The target is an ATP-cone domain-containing protein from Candidatus Curtissbacteria, or possibly one domain of it: MRLQVIKRDSSVEDFDQDKIARVVTAAGLKPSEGLDLAIRIGQWVQILEKSQITTYALREKIIEELQKVNPTVTQFYSQYEKQKDASS

The starting binder is a 126-residue nanobody: QVQLVESGGGLVQAGGSLRLSCAASGRTSSIKLTGWFRQAPGKEREIVGAILGSGGFTYYADSVRGRVTISRDYAQNTVYLQMNSLKPEDTAVYYCAALVGYLSSGSLRPSDFDYWGQGTQVTVSS

Folding the sequences together gives this model.
Amino acid sequence: MRLQVIKRDSSVEDFDQDKIARVVTAAGLKPSEGLDLAIRIGQWVQILEKSQITTYALREKIIEELQKVNPTVTQFYSQYEKQKDASS
Amino acid sequence: QVQLVESGGGLVQAGGSLRLSCAASGRTSSIKLTGWFRQAPGKEREIVGAILGSGGFTYYADSVRGRVTISRDYAQNTVYLQMNSLKPEDTAVYYCAALVGYLSSGSLRPSDFDYWGQGTQVTVSS
């Protein structure tokens, strides 16, 4: 079953592991760290055995994992995500 | 439960190009990451690059950055390594490898990968 992500505007998109890797790498992780984090998030999603999660739940898990790797990148990621919330 | 077969190796002159293929069979939906590695004579096996099993996100080692591209054909369950501007130091046996288990670090080490192909020889002459 494909996991869907419920966005702030109630629209739905498929869970996208590639997008996670791209976003965290753009925030400053090395590409190898971005791959690792994206794989770990995907494994966490499988353990949930849910068909849907919210953007907020996904974002919170990404932040949790980022803190273990690079707190500075976590700050940039968090600011970027807050900016997206404010401008939409 | 996953089988990988490399092809496309051979002899090429410096400055030339070569495309390697990694055909996957078996439980290919379980593949989380496909990596390309190489091993020159007397050296340790080293990462060349990798591609996520679900998409197109790629990583390339610094030694090959800008000269290689990894791509996927979903219909054929095949991952490609396009190598350009080849140098004699690129001479090695090239392996594809699949991760189905857990990647425990930000390093892409050979020990992180669960299944391996037989390897294909690339020889770059000067």

The site is helical, with the target's hydrophobic Leu35 and Ile39 lying among polar residues such as Gln17, Asp18, Ser32, Asp36 and Gln43. The nanobody meets it with all three loops, including Leu33 in CDR1, Leu52, Phe57 and Tyr59 in CDR2, and Tyr102 and Leu103 in CDR3. Numbering runs sequentially along each chain and follows no antibody scheme.

All structures and outcomes here are computed rather than measured. Each step mutates the best design so far, called the baseline, and only an improvement is carried forward.

If the binder undergoes K32H+S54H, its complex with the target is predicted to form less readily. In the baseline, Lys32 in CDR1 grazes target Gln43 and Gln46, while Ser54 in CDR2 hydrogen-bonds to target Gln17. A bulkier histidine may spoil that bond, but the variant has no reliable pose and either mutation could be responsible.

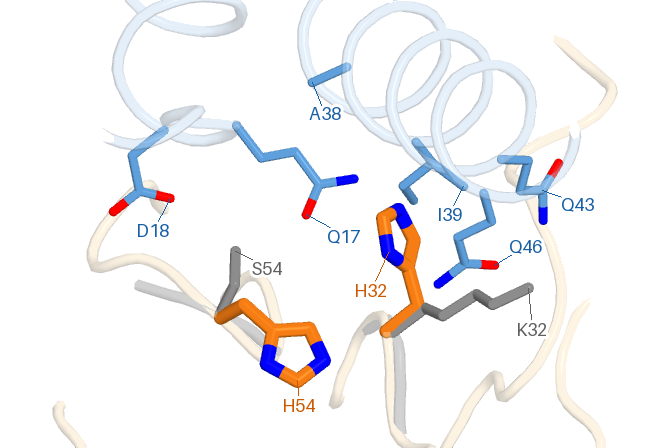
K32H+S54H is overlaid on the baseline pose near target Gln17, Gln43 and Gln46, with old side chains gray, new ones orange and target residues blue. Only one of the repeated predictions is pictured each time, with dashes for its possible hydrogen bonds; a bond that most other predictions lack is treated as absent in the text.

With L108Y, the binder may well grip the target less avidly, according to the prediction. Leu108 in CDR3 sits at the fringe of target Ser32 and Leu35. The tyrosine variant cannot be placed with confidence, so its contacts offer no explanation.

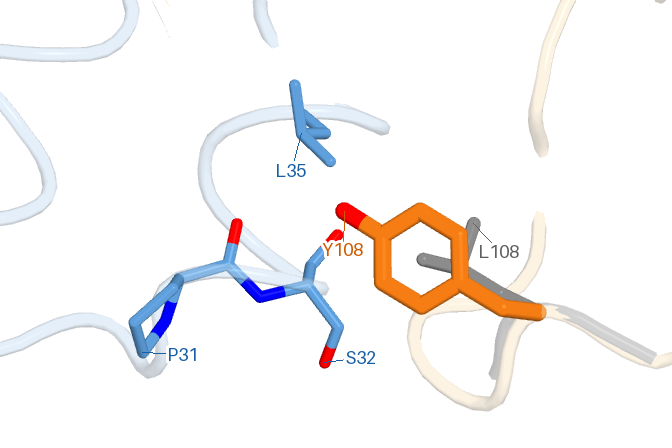
L108Y is laid onto the baseline pose beside target Pro31, Ser32 and Leu35.

When it comes to G55N+S104H+G106Y, modelled binding gets far worse. The binder's Gly55 and Ser104 lightly touch target Asp18 and Asp36, respectively, and its Gly106 backbone hydrogen-bonds to target Ser32. No convincing pose survives. Glycine allows tight turns and close approaches, so replacing it may distort either loop.

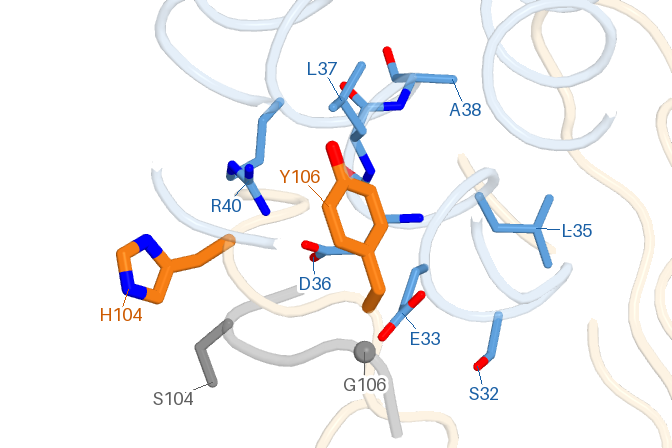
G106Y+S104H is superimposed on the baseline pose near target Ser32, Asp36 and Arg40.

After L33G+G55D, the binder is expected to show a large loss in affinity, and its placement becomes uncertain. Glycine removes the CDR1 side chain that rests on target Leu35 and Ile39, while the new CDR2 aspartate would bring negative charge near target Asp18. Lost packing and repulsion are both plausible causes.

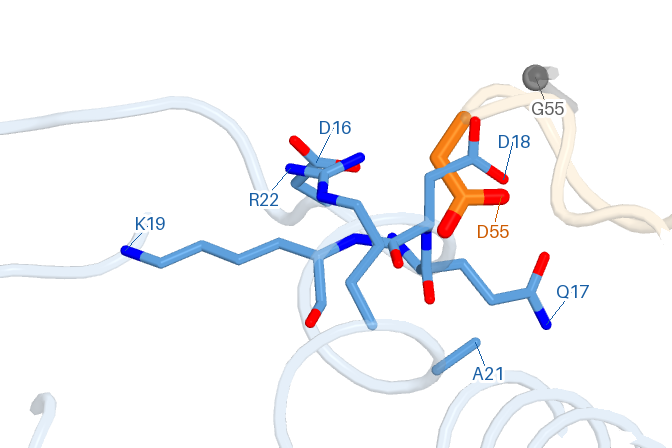
G55D is shown on the baseline pose near target Asp16, Asp18 and Arg22.

Predicted binding with Y59S improves, making this the new baseline. The CDR2 tyrosine lies against target Pro31, Ser32 and Leu35. Serine still meets Pro31 and Leu35 and adds a hydrogen bond to the Ser32 backbone, while the binder's Phe57 now reaches target Thr25. The shorter side chain probably puts its hydroxyl at a better distance and lets the loop settle.

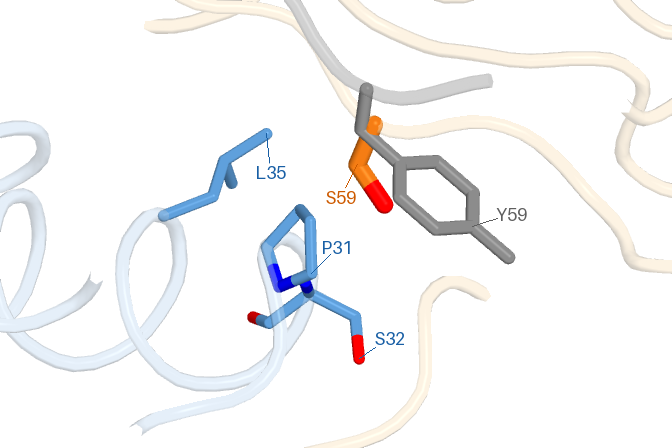
Y59S appears beside target Pro31, Ser32 and Leu35.

What happens to computed binding with G101H is that it goes down. Gly101 in CDR3 only skims target Gln43 in this baseline, and histidine finds no lasting partner. The binder's Tyr102 gains contact with target Ile39, but its Leu103 loses both Asp36 and Ile39, suggesting that the added side chain rearranges the loop.

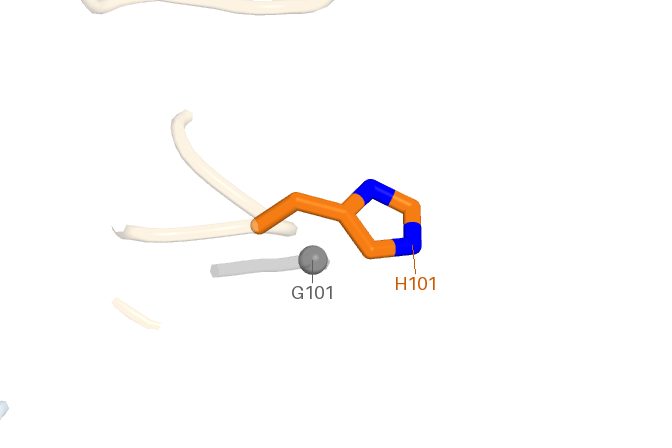
G101H is shown with no target residue close enough to draw.

If the binder takes on S54T+S59Y+S105D, the complex is expected to form less readily. Its Thr54 hydrogen-bonds to target Gln17, where the baseline serine has no stable contact, and its Asp105 grazes target Asp36 and Arg40. However, restoring Tyr59 gives up the bond to the target's Ser32 backbone, and binder Leu103 leaves target Ile39. Those losses may outweigh the new bond.

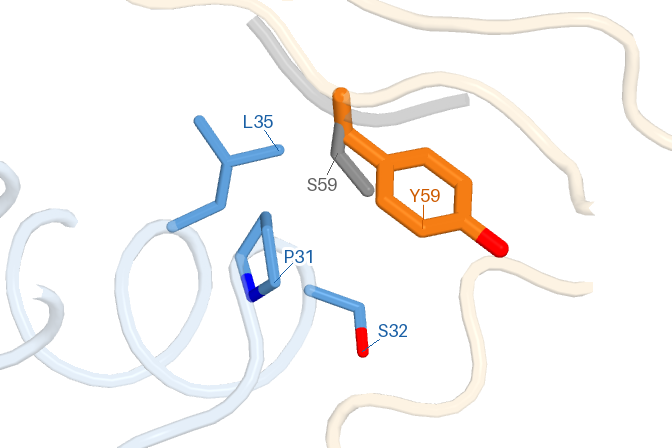
S59Y is drawn with target Pro31, Ser32 and Leu35.

With Y102L, the binder is predicted to hold the target about as before, so the baseline stays. Either side chain at this CDR3 position leans on target Gln43, which suggests that the contact needs neither the ring nor its hydroxyl.

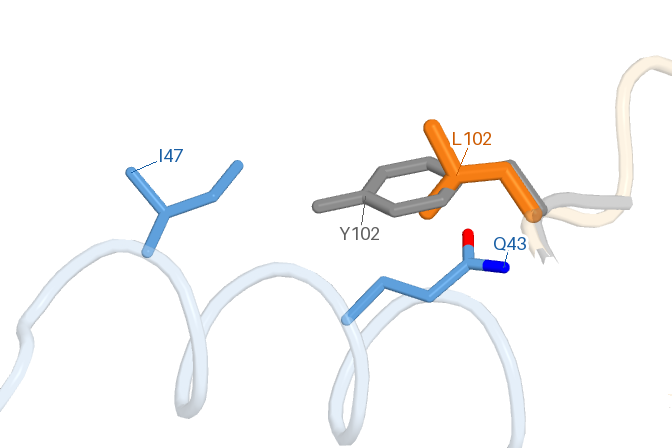
Y102L sits near target Gln43 and Ile47.

As for T58Y, modelled binding gets much worse. Thr58 in CDR2 only brushes target Pro31, but it lies between the binder's Phe57 and Ser59. A large ring might disturb these neighbours, though without a trustworthy pose that remains a guess.

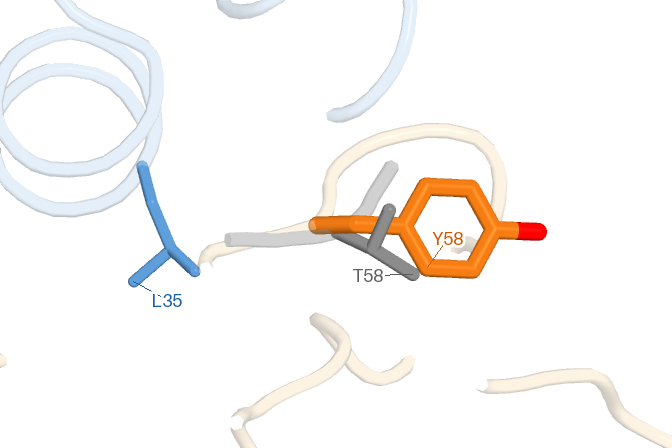
T58Y is overlaid on the baseline pose near target Leu35.

After Y102L+R109K+D112S, the binder shows a predicted gain in affinity, and all three CDR3 mutations join the baseline. Leu102 keeps the contact with target Gln43, while positions 109 and 112 have no steady target contact before or after. Since Y102L alone was about neutral, the other mutations or the combination probably matter, but the contacts do not reveal how.

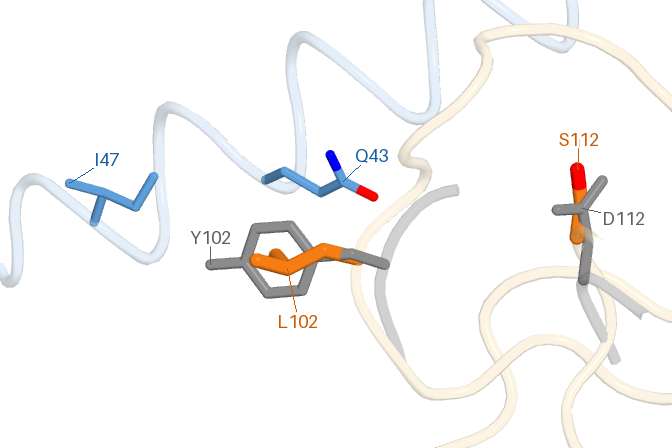
Y102L+D112S is shown with target Gln43 and Ile47.

Computed binding with A50M+G55E+G106E worsens sharply, leaving no dependable pose. The binder's Ala50 lies at the edge of target Leu35, its Gly55 near target Asp18, and its Gly106 near target Asp36 and Arg40. Every replacement adds bulk, and the glutamates would sit near aspartates, so crowding or repulsion could contribute.

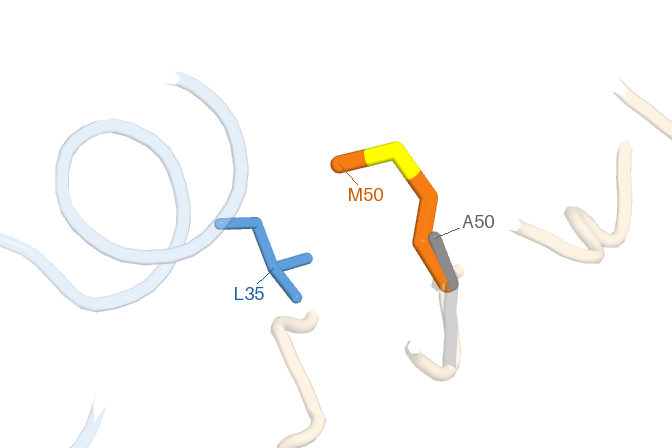
A50M is laid onto the baseline pose next to target Leu35.

With K32D+L99V+L103R, predicted binding goes down. Binder Asp32 only grazes target Ile39, and the shorter Val99 loses leucine's packing on that residue. Binder Arg103 gives up packing on target Asp36 and Ile39, along with a backbone bond to Gln43. In CDR2, Gly55 gains a backbone bond to target Asp18, but Ser59 slips off target Leu35. Poorer coverage of the hydrophobic patch is a likely cost.

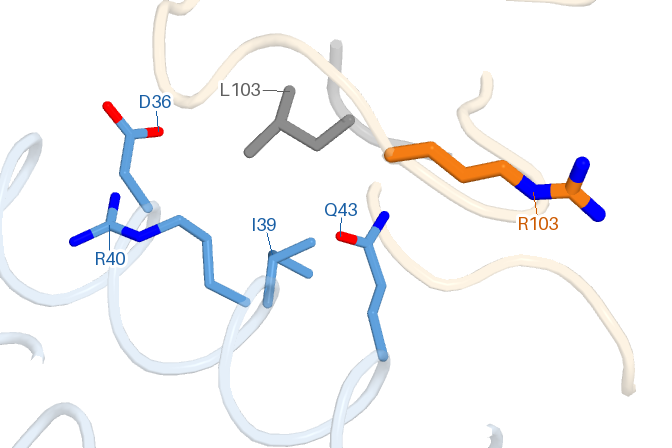
L103R appears with target Asp36, Ile39, Arg40 and Gln43.

If the binder undergoes G56R+F57V+L102I, the modelled complex forms less readily, and in a different pose. Binder Arg56 bonds to the backbone of target Pro31, whereas glycine bonded to Asp18, and binder Ile102 moves to target Gly42, Val45 and Gln46. Val57 retains none of the phenylalanine's broad contacts, so CDR2 may have lost an anchor, although this step does not isolate it.

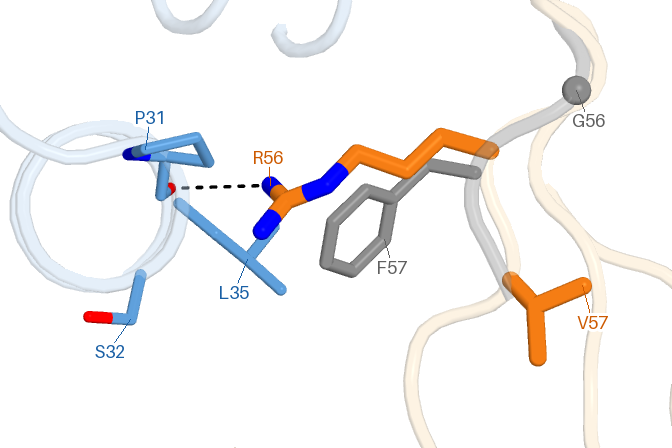
F57V+G56R is shown near target Pro31, Ser32 and Leu35, with the old binder laid onto the new pose.

With K32Q+L108Y, the binder may well bind more avidly, the prediction says, and the pair enters the baseline. Where lysine only brushed target Gln43, binder Gln32 packs against it and forms a hydrogen bond, a natural pairing of amides. Tyr108 rests on target Ser32, as the leucine did in the preceding baseline. Binder Gly101 and Ser107 gain hydrogen bonds to target Gln43 and Asp36, respectively, while Leu102 leaves Gln43. L108Y alone hurt the starting design, which points toward K32Q, but the background has changed and the two may cooperate.

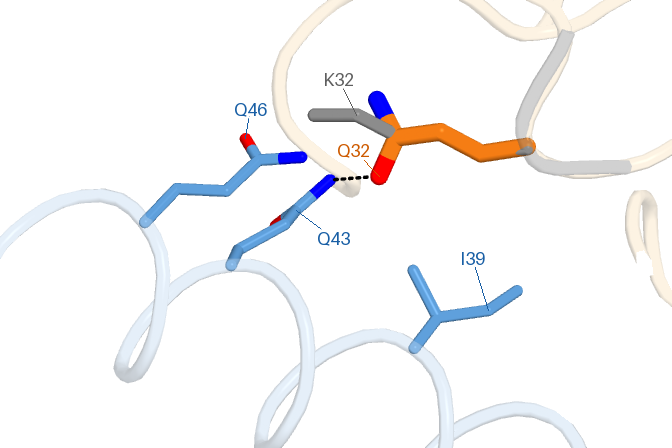
K32Q is drawn beside target Ile39, Gln43 and Gln46.

When it comes to L99R, predicted binding gets far worse. Leu99 in CDR3 lies against target Ile39, whereas arginine finds no stable contact. Binder Gln32 loses its packing on target Gln43, Gly101 its bond to that residue, and Leu103 its packing on target Asp36. New contacts from binder Tyr108 to target Ser32 and Leu35 do not compensate. A long, charged side chain seems poorly suited to this hydrophobic spot.

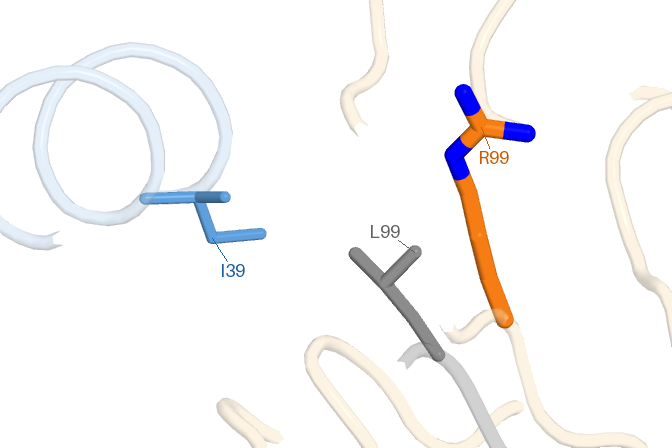
L99R is shown next to target Ile39.

After Q32W+L52Y, the binder shows a large loss in computed affinity and cannot be reliably placed. Tryptophan removes the amide that bonds to target Gln43. Leu52 in CDR2 nestles among target Gln17, Asp18, Leu35 and Ile39, where tyrosine may be too large. Either change could account for the drop.

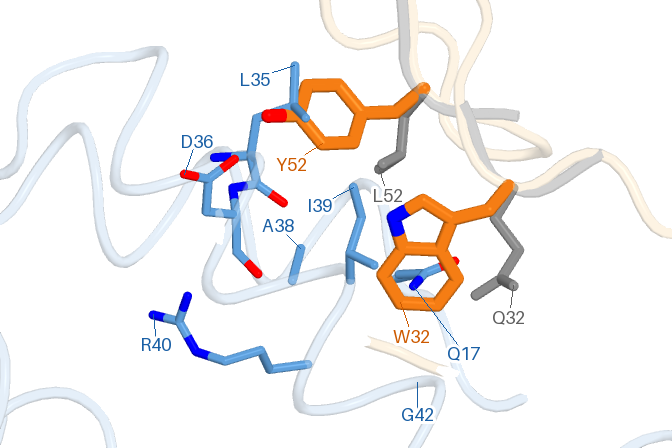
L52Y+Q32W is overlaid on the baseline pose near target Gln17, Leu35 and Ile39.

Modelled binding with T58F+L103G worsens greatly, again without a credible pose. Glycine strips away the side chain covering target Asp36 and Ile39. Phenylalanine puts a ring at binder position 58, near target Pro31, where tyrosine alone was already very costly, so both mutations may contribute.

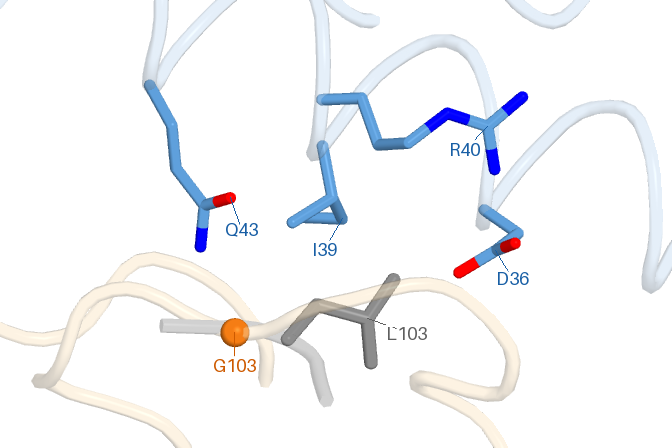
L103G appears with target Asp36, Ile39, Arg40 and Gln43.

What happens to predicted binding with L103T is that it falls. Threonine merely brushes target Gln43 instead of covering Asp36 and Ile39. Binder Leu99 also leaves Ile39 and Ser107 loses its backbone bond to Asp36, although Tyr108 gains a bond to the target's Ser32 backbone. Threonine is probably too short and polar to stand in for leucine.

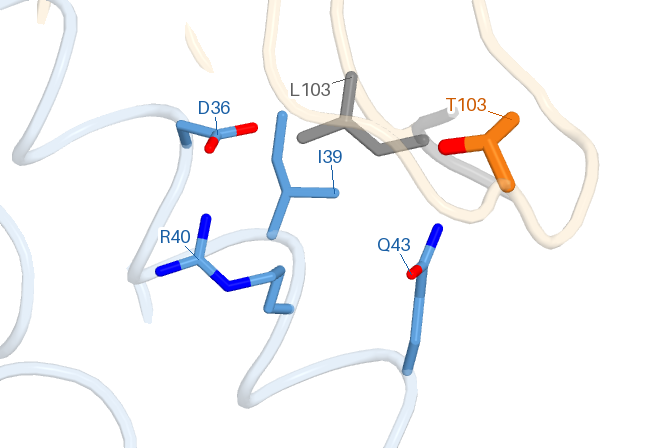
L103T is drawn near target Asp36, Ile39, Arg40 and Gln43.

If the binder undergoes F57I, the complex is predicted to form far less readily. Isoleucine touches target Asp18, Ala21, Arg22 and Leu35, but misses Thr25 and Pro31 and loses the backbone hydrogen bond to Asp18. Hydrophobicity alone appears insufficient here without the reach of the flat ring.

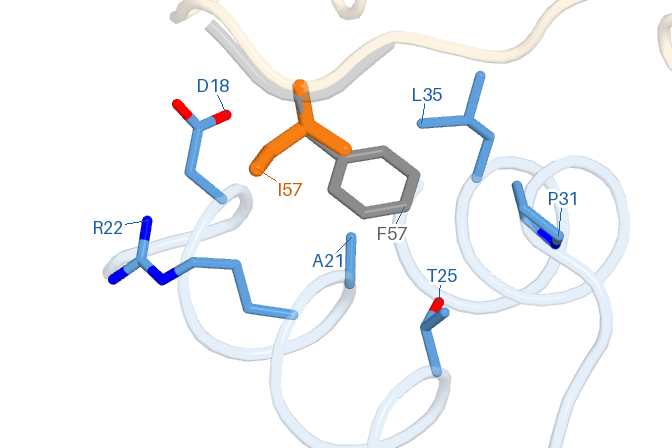
F57I is shown among target Asp18, Ala21, Arg22, Thr25, Pro31 and Leu35.

The best design carries K32Q+Y59S+Y102L+L108Y+R109K+D112S. It is predicted to bind far better than the start, with moderate confidence in the modelled interface.

Its sequence is: QVQLVESGGGLVQAGGSLRLSCAASGRTSSIQLTGWFRQAPGKEREIVGAILGSGGFTSYADSVRGRVTISRDYAQNTVYLQMNSLKPEDTAVYYCAALVGLLSSGSYKPSSFDYWGQGTQVTVSS

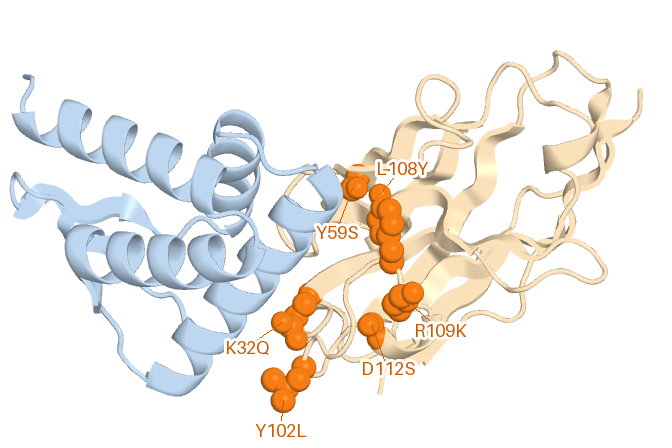
The final complex shows the target in pale blue and the binder in pale orange, with side chains that differ from the start as orange spheres.

For this target, the predictions favor hydrophobic cover over Leu35 and Ile39, supplied by binder leucines 33, 52, 99 and 103, and an aromatic Phe57 spanning the target surface between Asp18 and Pro31. Around that core, they favor neutral hydrogen-bonding side chains on the binder: a small Ser59 for the target's Ser32 backbone, Gln32 for target Gln43, and Ser107 for target Asp36. Binder position 102 accepts leucine or tyrosine, while Tyr108, Lys109 and Ser112 are supported only in combination with other mutations.

The predictions argue against rings at binder position 58, arginine or shorter side chains in place of Leu99 and Leu103, branched aliphatic replacements for Phe57, and histidine in place of Gly101. More tentatively, since the evidence comes from combined mutations, they favor keeping binder glycines 55, 56 and 106 and avoiding new negative charge beside target Asp18 and Asp36.